# Designing a minibinder against a BrnT family toxin

The target is a BrnT family toxin from an unclassified Acidiphilium, or possibly one domain of that protein.

Target sequence: MIFEWNEAKRERVLTERGIDFLDLAASLFDGRAVITMPSRRGDEERFITIGLIEGRSFALVWVRRDEAIRLITARRARDGEERTYRTVHG

Starting 94-residue minibinder: KKLTKEELKEKFKKFIEKFKKRFSGDKINIDKLYFKIKITPYNPSSDTFVVIFTASFKTGDTVKGVAIAFNVDKNGEIDEKVFDKFEKLIKYLQ

Predicted starting complex, target first:
Amino acid sequence: MIFEWNEAKRERVLTERGIDFLDLAASLFDGRAVITMPSRRGDEERFITIGLIEGRSFALVWVRRDEAIRLITARRARDGEERTYRTVHG
Amino acid sequence: KKLTKEELKEKFKKFIEKFKKRFSGDKINIDKLYFKIKITPYNPSSDTFVVIFTASFKTGDTVKGVAIAFNVDKNGEIDEKVFDKFEKLIKYLQ
Repeated sequence: MIFEWNEAKRERVLTERGIDFLDLAASLFDGRAVITMPSRRGDEERFITIGLIEGRSFALVWVRRDEAIRLITARRARDGEERTYRTVHG
Repeated sequence: KKLTKEELKEKFKKFIEKFKKRFSGDKINIDKLYFKIKITPYNPSSDTFVVIFTASFKTGDTVKGVAIAFNVDKNGEIDEKVFDKFEKLIKYLQ
């Protein structure tokens, strides 16, 4: 799996939210149970991937590129997103 | 042959030095290209580590990052063909 990102954005998300979205992406795409939902705005098709890391739920926002996944941002999952995850994966 | 996390780190560190040579001598500014490796904690469910090779480089006023992440078992085998795509992406984003 190949990732790309803006480093200043990674640093901001890490500083403001305590989440390193590269580490999160590597964990969420390691074969563990996740859900991925599209999020369309205009011409850009975004995706939100929800998964559990050490009992806590996270949301990773990304877009598809030809050769990589572009990492946009990350946060804790919202209550509805966590419920959707648990419905699908128990 | 089973490798510890430390032996895997050393193996991939040597591979990074080899991989850097793919960027020497051309139009790529190697002084602005930084590599690092991270190995996640062992996952007993899959019997694997996740290895993350990161490249960071400056283009204009922006610092861009790219990484390749893959699962490895304790044998630590590297399929170097997956790095052809990674090399191409670094060169494209420069």

The target site comprises a strand from Met1 to Asn6, helical residues including Glu7, Leu22, Asp23, Ala26 and Phe29, and a loop from Asp30 to Arg32. The binder's third strand pairs with the target strand through backbone hydrogen bonds, while its second strand faces Trp5, Leu22 and Ala26.

All structures here are computed models, and every binding outcome is a prediction drawn from them. Each variant makes changes to the binder and is compared with the current lead, initially the starting design.

## 1. Gly65→Leu and Val66→Tyr

This variant is a poorer predicted binder. Leu65 rests against the target's Trp5 and Glu7 but loses glycine's backbone hydrogen bond to Trp5, and binder Val63 loses its bond to Glu7. Tyr66 meets the target's Glu4, as valine does. The added bulk may pry the strands apart.

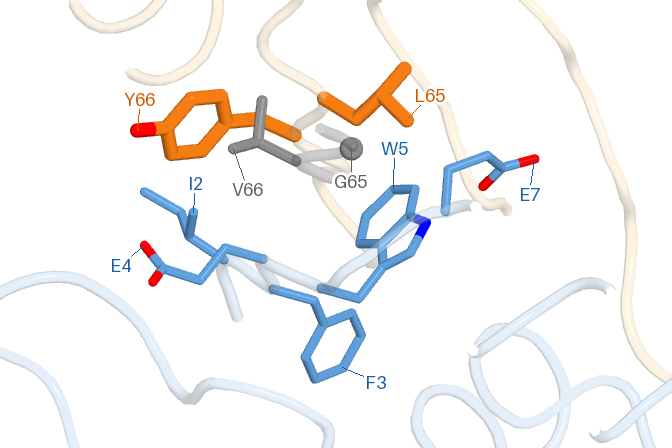
Gly65→Leu and Val66→Tyr near target Glu4, Trp5 and Glu7, with old side chains gray, new ones orange and target residues blue. In every panel, a dashed line is a polar contact in that particular model; the text goes by what most predictions agree on, which may be fewer bonds.

## 2. Val63→Ser, Ala69→Leu and Glu80→Pro

These changes are expected to enhance affinity, and all are carried forward. On the third strand, Leu69 keeps the backbone bond to the target's Met1 and the contact with Phe3, and adds Ala26. Filling this hydrophobic space plausibly helps. Ser63 preserves valine's interactions with target Glu7, while helical position 80 has no steady contact.

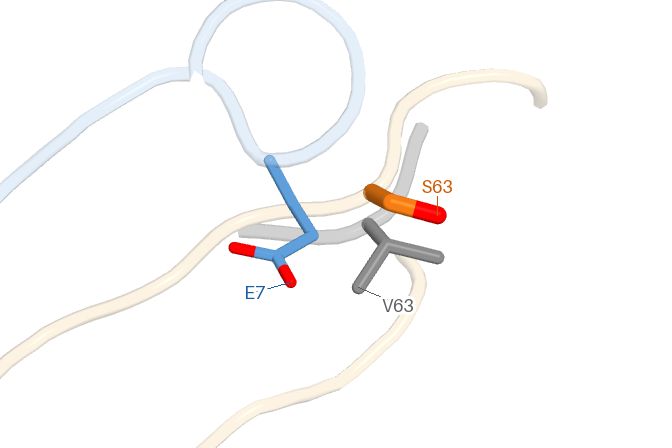
Val63→Ser beside target Glu7.

## 3. Lys2→Gly, Lys36→Arg and Ile52→Leu

The modelled interface improves, giving a new lead. Second-strand Leu52 adds the target's Phe3 to isoleucine's contacts with Leu22 and Ala26, perhaps because it branches farther from the backbone. Binder Leu69 gains target Phe29, although binder Ala67 loses Leu22. Arg36 only grazes the target, and Gly2 stays clear.

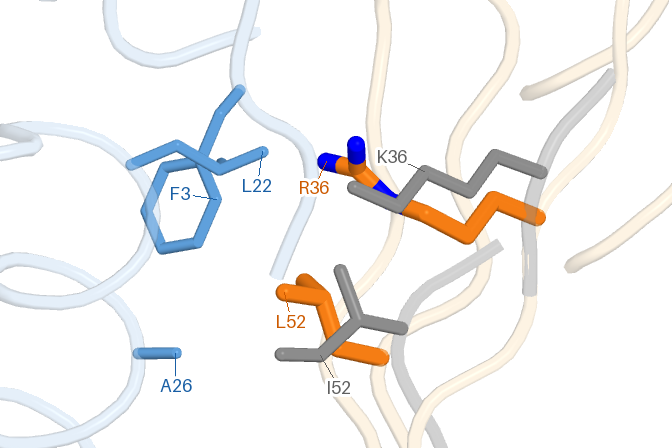
Ile52→Leu and Lys36→Arg with target Phe3, Leu22 and Ala26.

## 4. Thr54→Val, Gly65→Tyr and Ala67→Met

The variant ranks far worse, and no reliable complex emerges. In the lead, all three positions meet the target's Trp5, and Gly65 and Ala67 supply backbone bonds. Large side chains may crowd this close approach, but the damage cannot be assigned to one change.

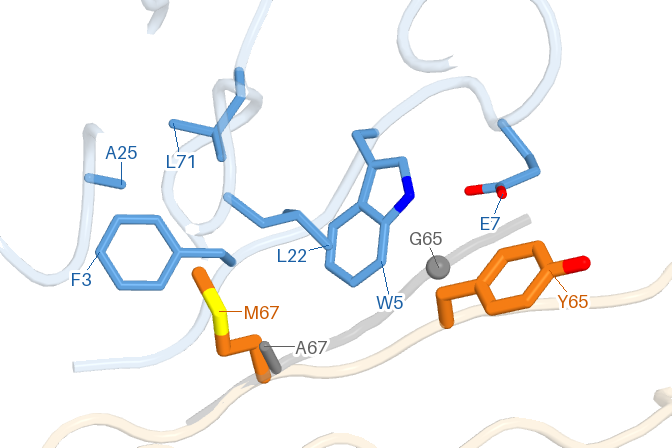
Ala67→Met and Gly65→Tyr near target Phe3, Trp5, Glu7 and Leu22.

## 5. Lys64→Asp, Gly65→Lys and Leu93→Ser

This combination is expected to reduce affinity. Lys65 keeps the backbone bond to target Trp5 and forms a salt bridge with Glu7. Asp64 pairs with the target's Arg70 but also approaches the like-charged Glu4, and Ser93 gives up leucine's contact with Glu4. Repulsion and lost packing may outweigh the new salt bridges.

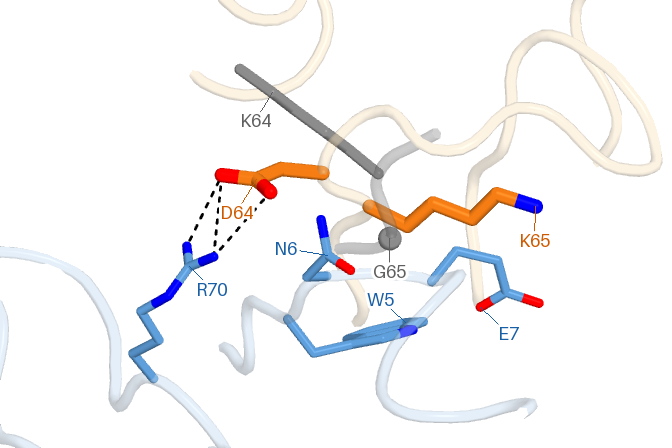
Gly65→Lys and Lys64→Asp with target Trp5, Glu7 and Arg70.

## 6. Gly65→Trp and Lys85→Leu

The modelled interface deteriorates sharply. Trp65 lies against the target's Trp5 and Glu7, but the binder shifts, losing the backbone bonds from positions 63 and 65. The large ring probably displaces the strand. On the second helix, Leu85 also removes a positive charge near target Glu67.

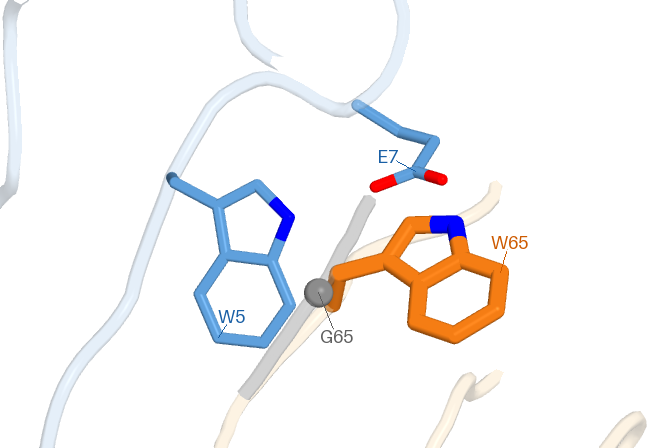
Gly65→Trp beside target Trp5 and Glu7.

## 7. Leu52→Ala and Val66→Ile

The result is a much poorer predicted binder. Ala52 loses leucine's hold on the target's Phe3, Leu22 and Ala26, and binder Leu69 slips off Phe29. Ile66 settles against target Glu4 and binder Lys38 gains a salt bridge to Asp20, but these apparently cannot make up for the lost hydrophobic packing.

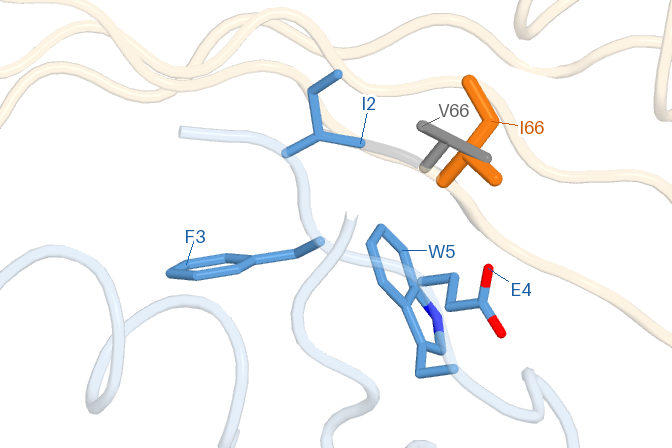
Val66→Ile along target Ile2 to Trp5.

## 8. Lys64→Gly, Lys85→Glu and Lys91→Leu

These changes are predicted to be very damaging, although the lysines touch the target lightly or not at all. Binder Ser63 trades its backbone bond with target Glu7 for a bond to Ala8. Glycine may loosen the third strand, and the loss of positive charge may suit this acidic site poorly.

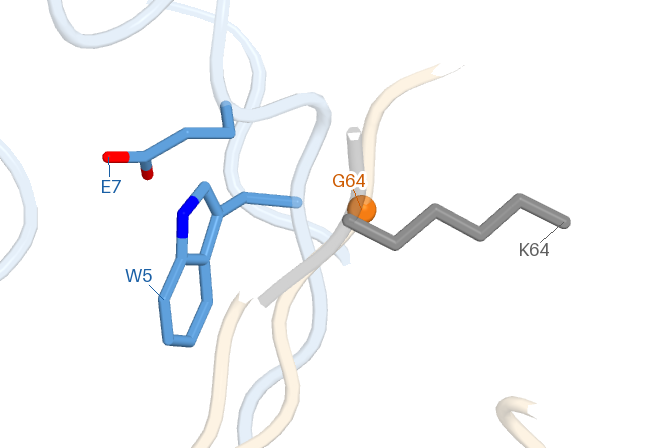
Lys64→Gly near target Trp5 and Glu7.

## 9. Ser56→Thr and Leu69→Met

This pair is predicted to be advantageous and becomes the current lead. Met69 retains leucine's backbone bond to target Met1 and its contacts with Phe3, Ala26 and Phe29. Second-strand Thr56 now brushes target Trp5 and Glu7, and binder Ala67 regains Leu22. Flexible methionine may permit a closer fit, though its contribution is not isolated.

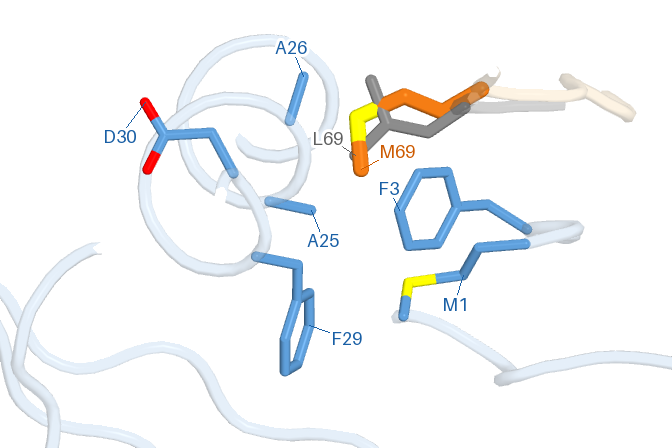
Leu69→Met among target Met1, Phe3, Ala26 and Phe29.

## 10. Ala67→Val, Phe86→Ile and Leu89→Val

This variant ranks far worse and has no dependable binding geometry. The lead's Ala67 fits against target Trp5 and Leu22, where a branched side chain may lack room. Phe86 and Leu89 only skim the target's Ile2, but replacing them could disturb the binder's own helix packing.

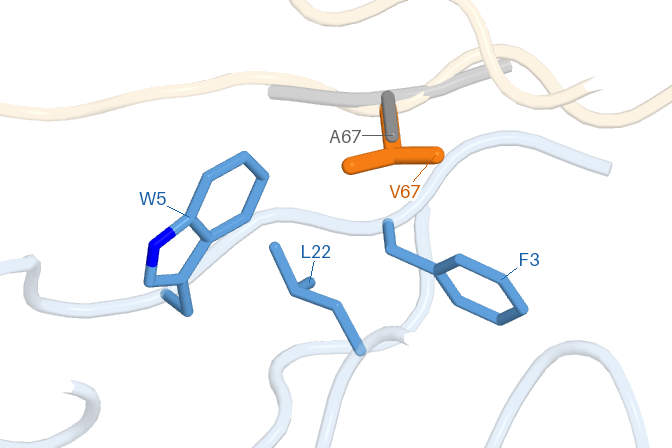
Ala67→Val near target Phe3, Trp5 and Leu22.

## 11. Lys32→Glu, Pro44→Phe and Leu89→Ala

The variant is a better predicted binder and takes over as lead. Phe44 brings a previously uninvolved loop position against target Gly31, and binder Asn43 gains a hydrogen bond to Asp30. Ala89 sits firmly against target Ile2, suggesting that its small size lets the helix approach. Glu32 makes no lasting contact.

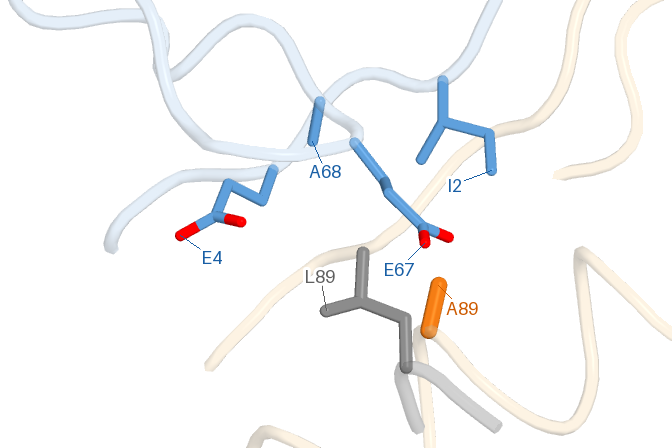
Leu89→Ala with target Ile2, Glu4, Glu67 and Ala68.

## 12. Thr54→Ser, Ile68→Leu and Lys85→Glu

A large reduction in affinity is expected. Ser54 lacks threonine's methyl group and loosens contact with the target's Trp5 and Leu22. Leu68 holds target Ile2 less closely than isoleucine does, and Glu85 puts negative charge beside target Glu67. Each could contribute.

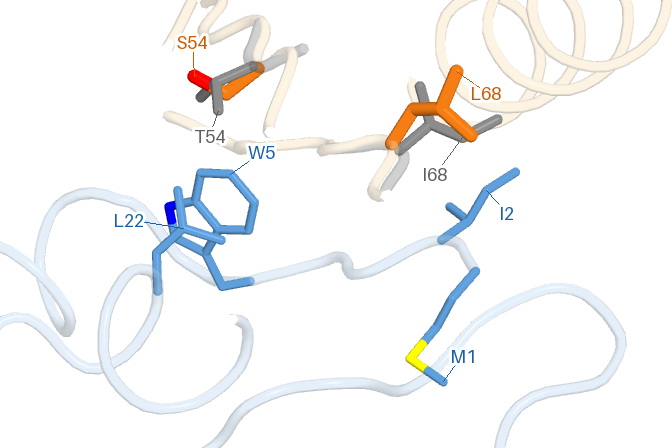
Thr54→Ser and Ile68→Leu with target Ile2, Trp5 and Leu22.

## 13. Lys38→Glu, Gly65→Ser and Val66→Leu

The modelled interface deteriorates greatly. On the first strand, Glu38 replaces a salt bridge to target Asp23 with a likely repulsion. Ser65 keeps its backbone bond to target Trp5 and Leu66 gains contact with Glu4, but binder Ser63 loses its bond to Glu7, suggesting weaker strand pairing.

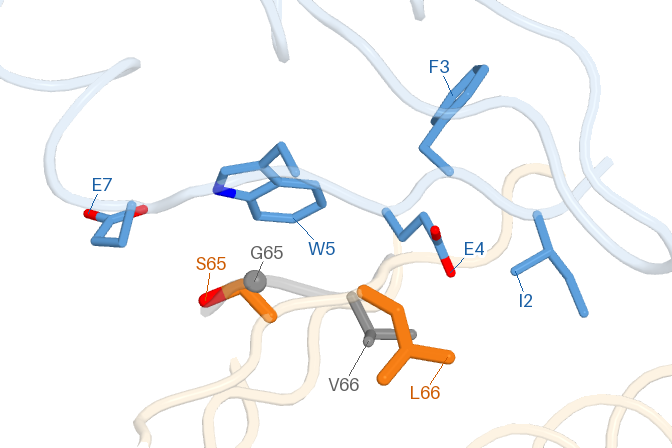
Gly65→Ser and Val66→Leu along target Ile2 to Glu7.

## 14. Ala55→Met, Val66→Leu and Ala89→Asn

This is a far poorer predicted binder. Met55 loses a faint contact with target Trp5, and binder Ala67 loses Leu22. Leu66 still skims the target strand, and Asn89 still meets Ile2, though a polar amide may suit it less well. These small differences do not explain so large a decline.

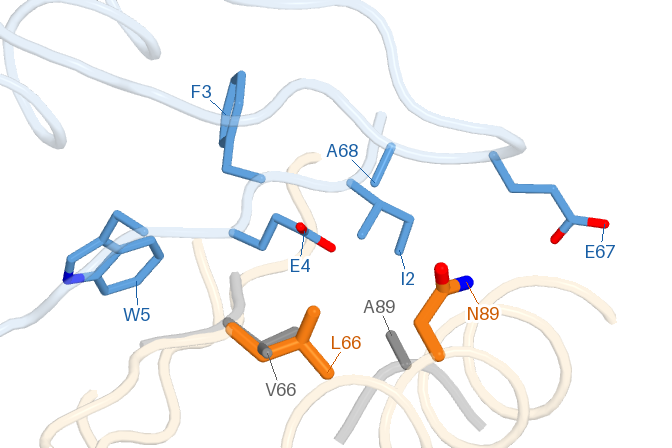
Val66→Leu and Ala89→Asn near target Ile2, Glu4 and Glu67.

## 15. Leu52→Trp, Thr56→Arg and Gly65→Tyr

The combination ranks far worse, with no trustworthy placement on the target. In the lead, Leu52 contacts target Phe3 and Leu22, Thr56 contacts Glu7, and Gly65 bonds to Trp5. All three replacements are much larger, so crowding is a plausible cause.

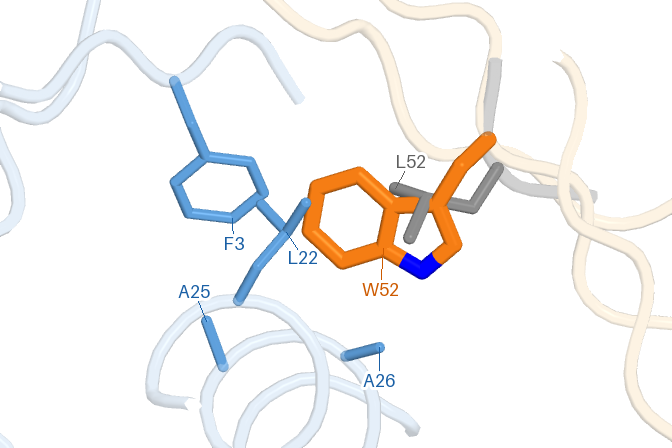
Leu52→Trp near target Phe3, Leu22 and Ala26.

## 16. Ala67→Val and Met69→Tyr

These changes are predicted to be severely damaging, leaving the bound arrangement uncertain. Both positions bond to the target strand in the lead and face its Phe3. Valine again adds branching at 67, while tyrosine's rigid ring may not fit where methionine meets target Ala26 and Phe29.

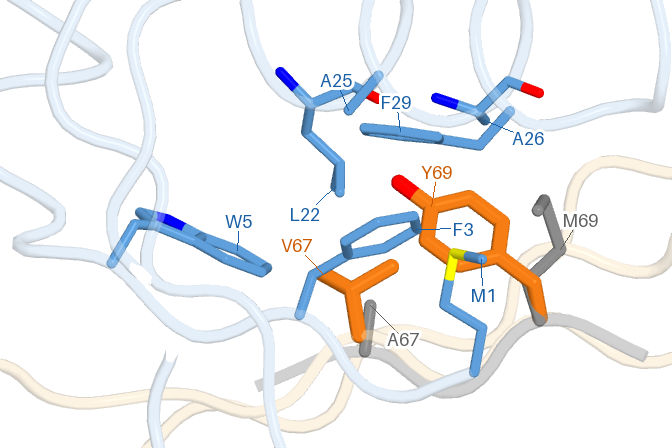
Met69→Tyr and Ala67→Val laid onto the lead's pose, near target Phe3, Trp5, Ala26 and Phe29.

## 17. Phe44→Val, Lys64→Ala and Val66→Ile

Affinity is expected to fall substantially. Val44 loses the contact with target Gly31, and binder Asn43 loses its bond to Asp30, suggesting that the larger ring helps seat this loop. Ala64 remains at the fringe. Ile66 gains target Ile2, but binder Ala67 and Leu93 lose Leu22 and Glu4, respectively.

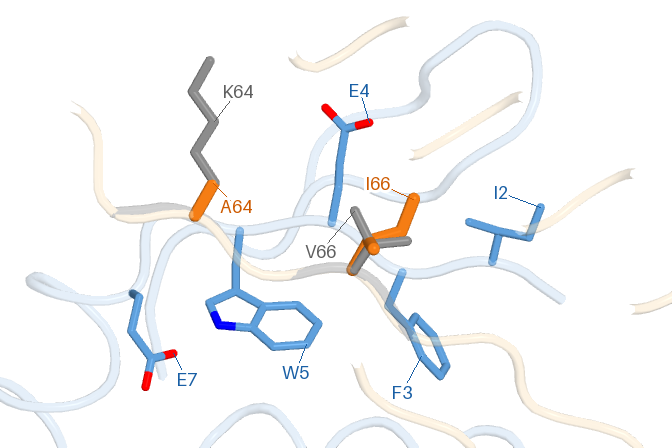
Val66→Ile and Lys64→Ala along target Ile2 to Glu7.

## 18. Tyr42→Phe, Ala67→Met and Leu93→Gln

The variant ranks worse. Phe42 gains contact with target Arg32, and Gln93 replaces packing against Glu4 with a hydrogen bond. Met67 keeps alanine's contacts, yet binder Leu52 loses the target's Phe3 and Leu22, and binder Thr54 also loses Leu22. The longer side chain may push its neighbors away.

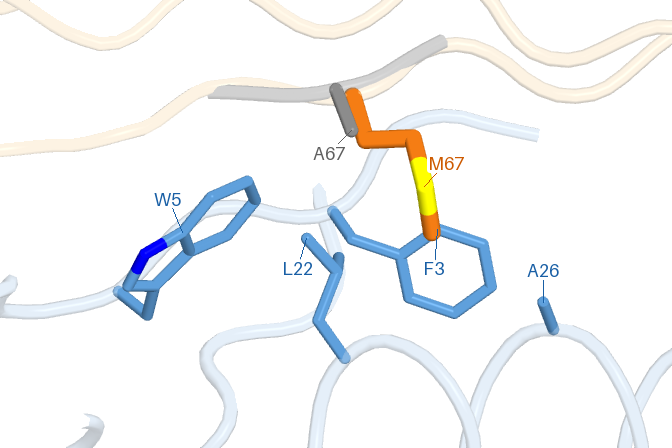
Ala67→Met among target Phe3, Trp5, Leu22 and Ala26.

## The final design and the target's preferences

The best design is variant 11, which also carries the changes from variants 2, 3 and 9. It is a far better predicted binder than the start, and its modelled interface is confident.

Final sequence: KGLTKEELKEKFKKFIEKFKKRFSGDKINIDELYFRIKITPYNFSSDTFVVLFTATFKTGDTSKGVAIMFNVDKNGEIDPKVFDKFEKAIKYLQ

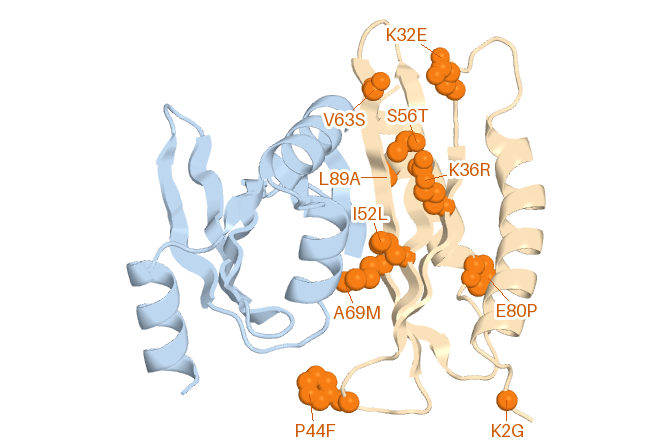
The final complex, with the target pale blue, the binder pale orange and side chains that differ from the start as orange spheres.

The predictions favor intact backbone pairing of binder positions 63, 65, 67 and 69 with target Glu7, Trp5, Phe3 and Met1. Along that binder strand they favor Gly65, Val66 and Ala67: every variant enlarging one of them ranks lower, though always alongside other changes.

Medium hydrophobic side chains suit the target patch around Phe3, Leu22, Ala26 and Phe29, with leucine at binder position 52 and methionine or leucine at 69. Binder Thr54 covers target Trp5, while Ile68 and a small Ala89 meet Ile2. At the edges, the models favor binder Lys38 opposite Asp23, Asn43 and Phe44 against the Asp30–Gly31 loop, and Leu93 against Glu4.

The predictions argue against aromatic rings at binder positions 52, 65 and 69, branching at 67, shrinking 52, and acidic residues at 38, 64 or 85. New contacts appear to help most when they leave the strand pairing and neighboring hydrophobic packing in place.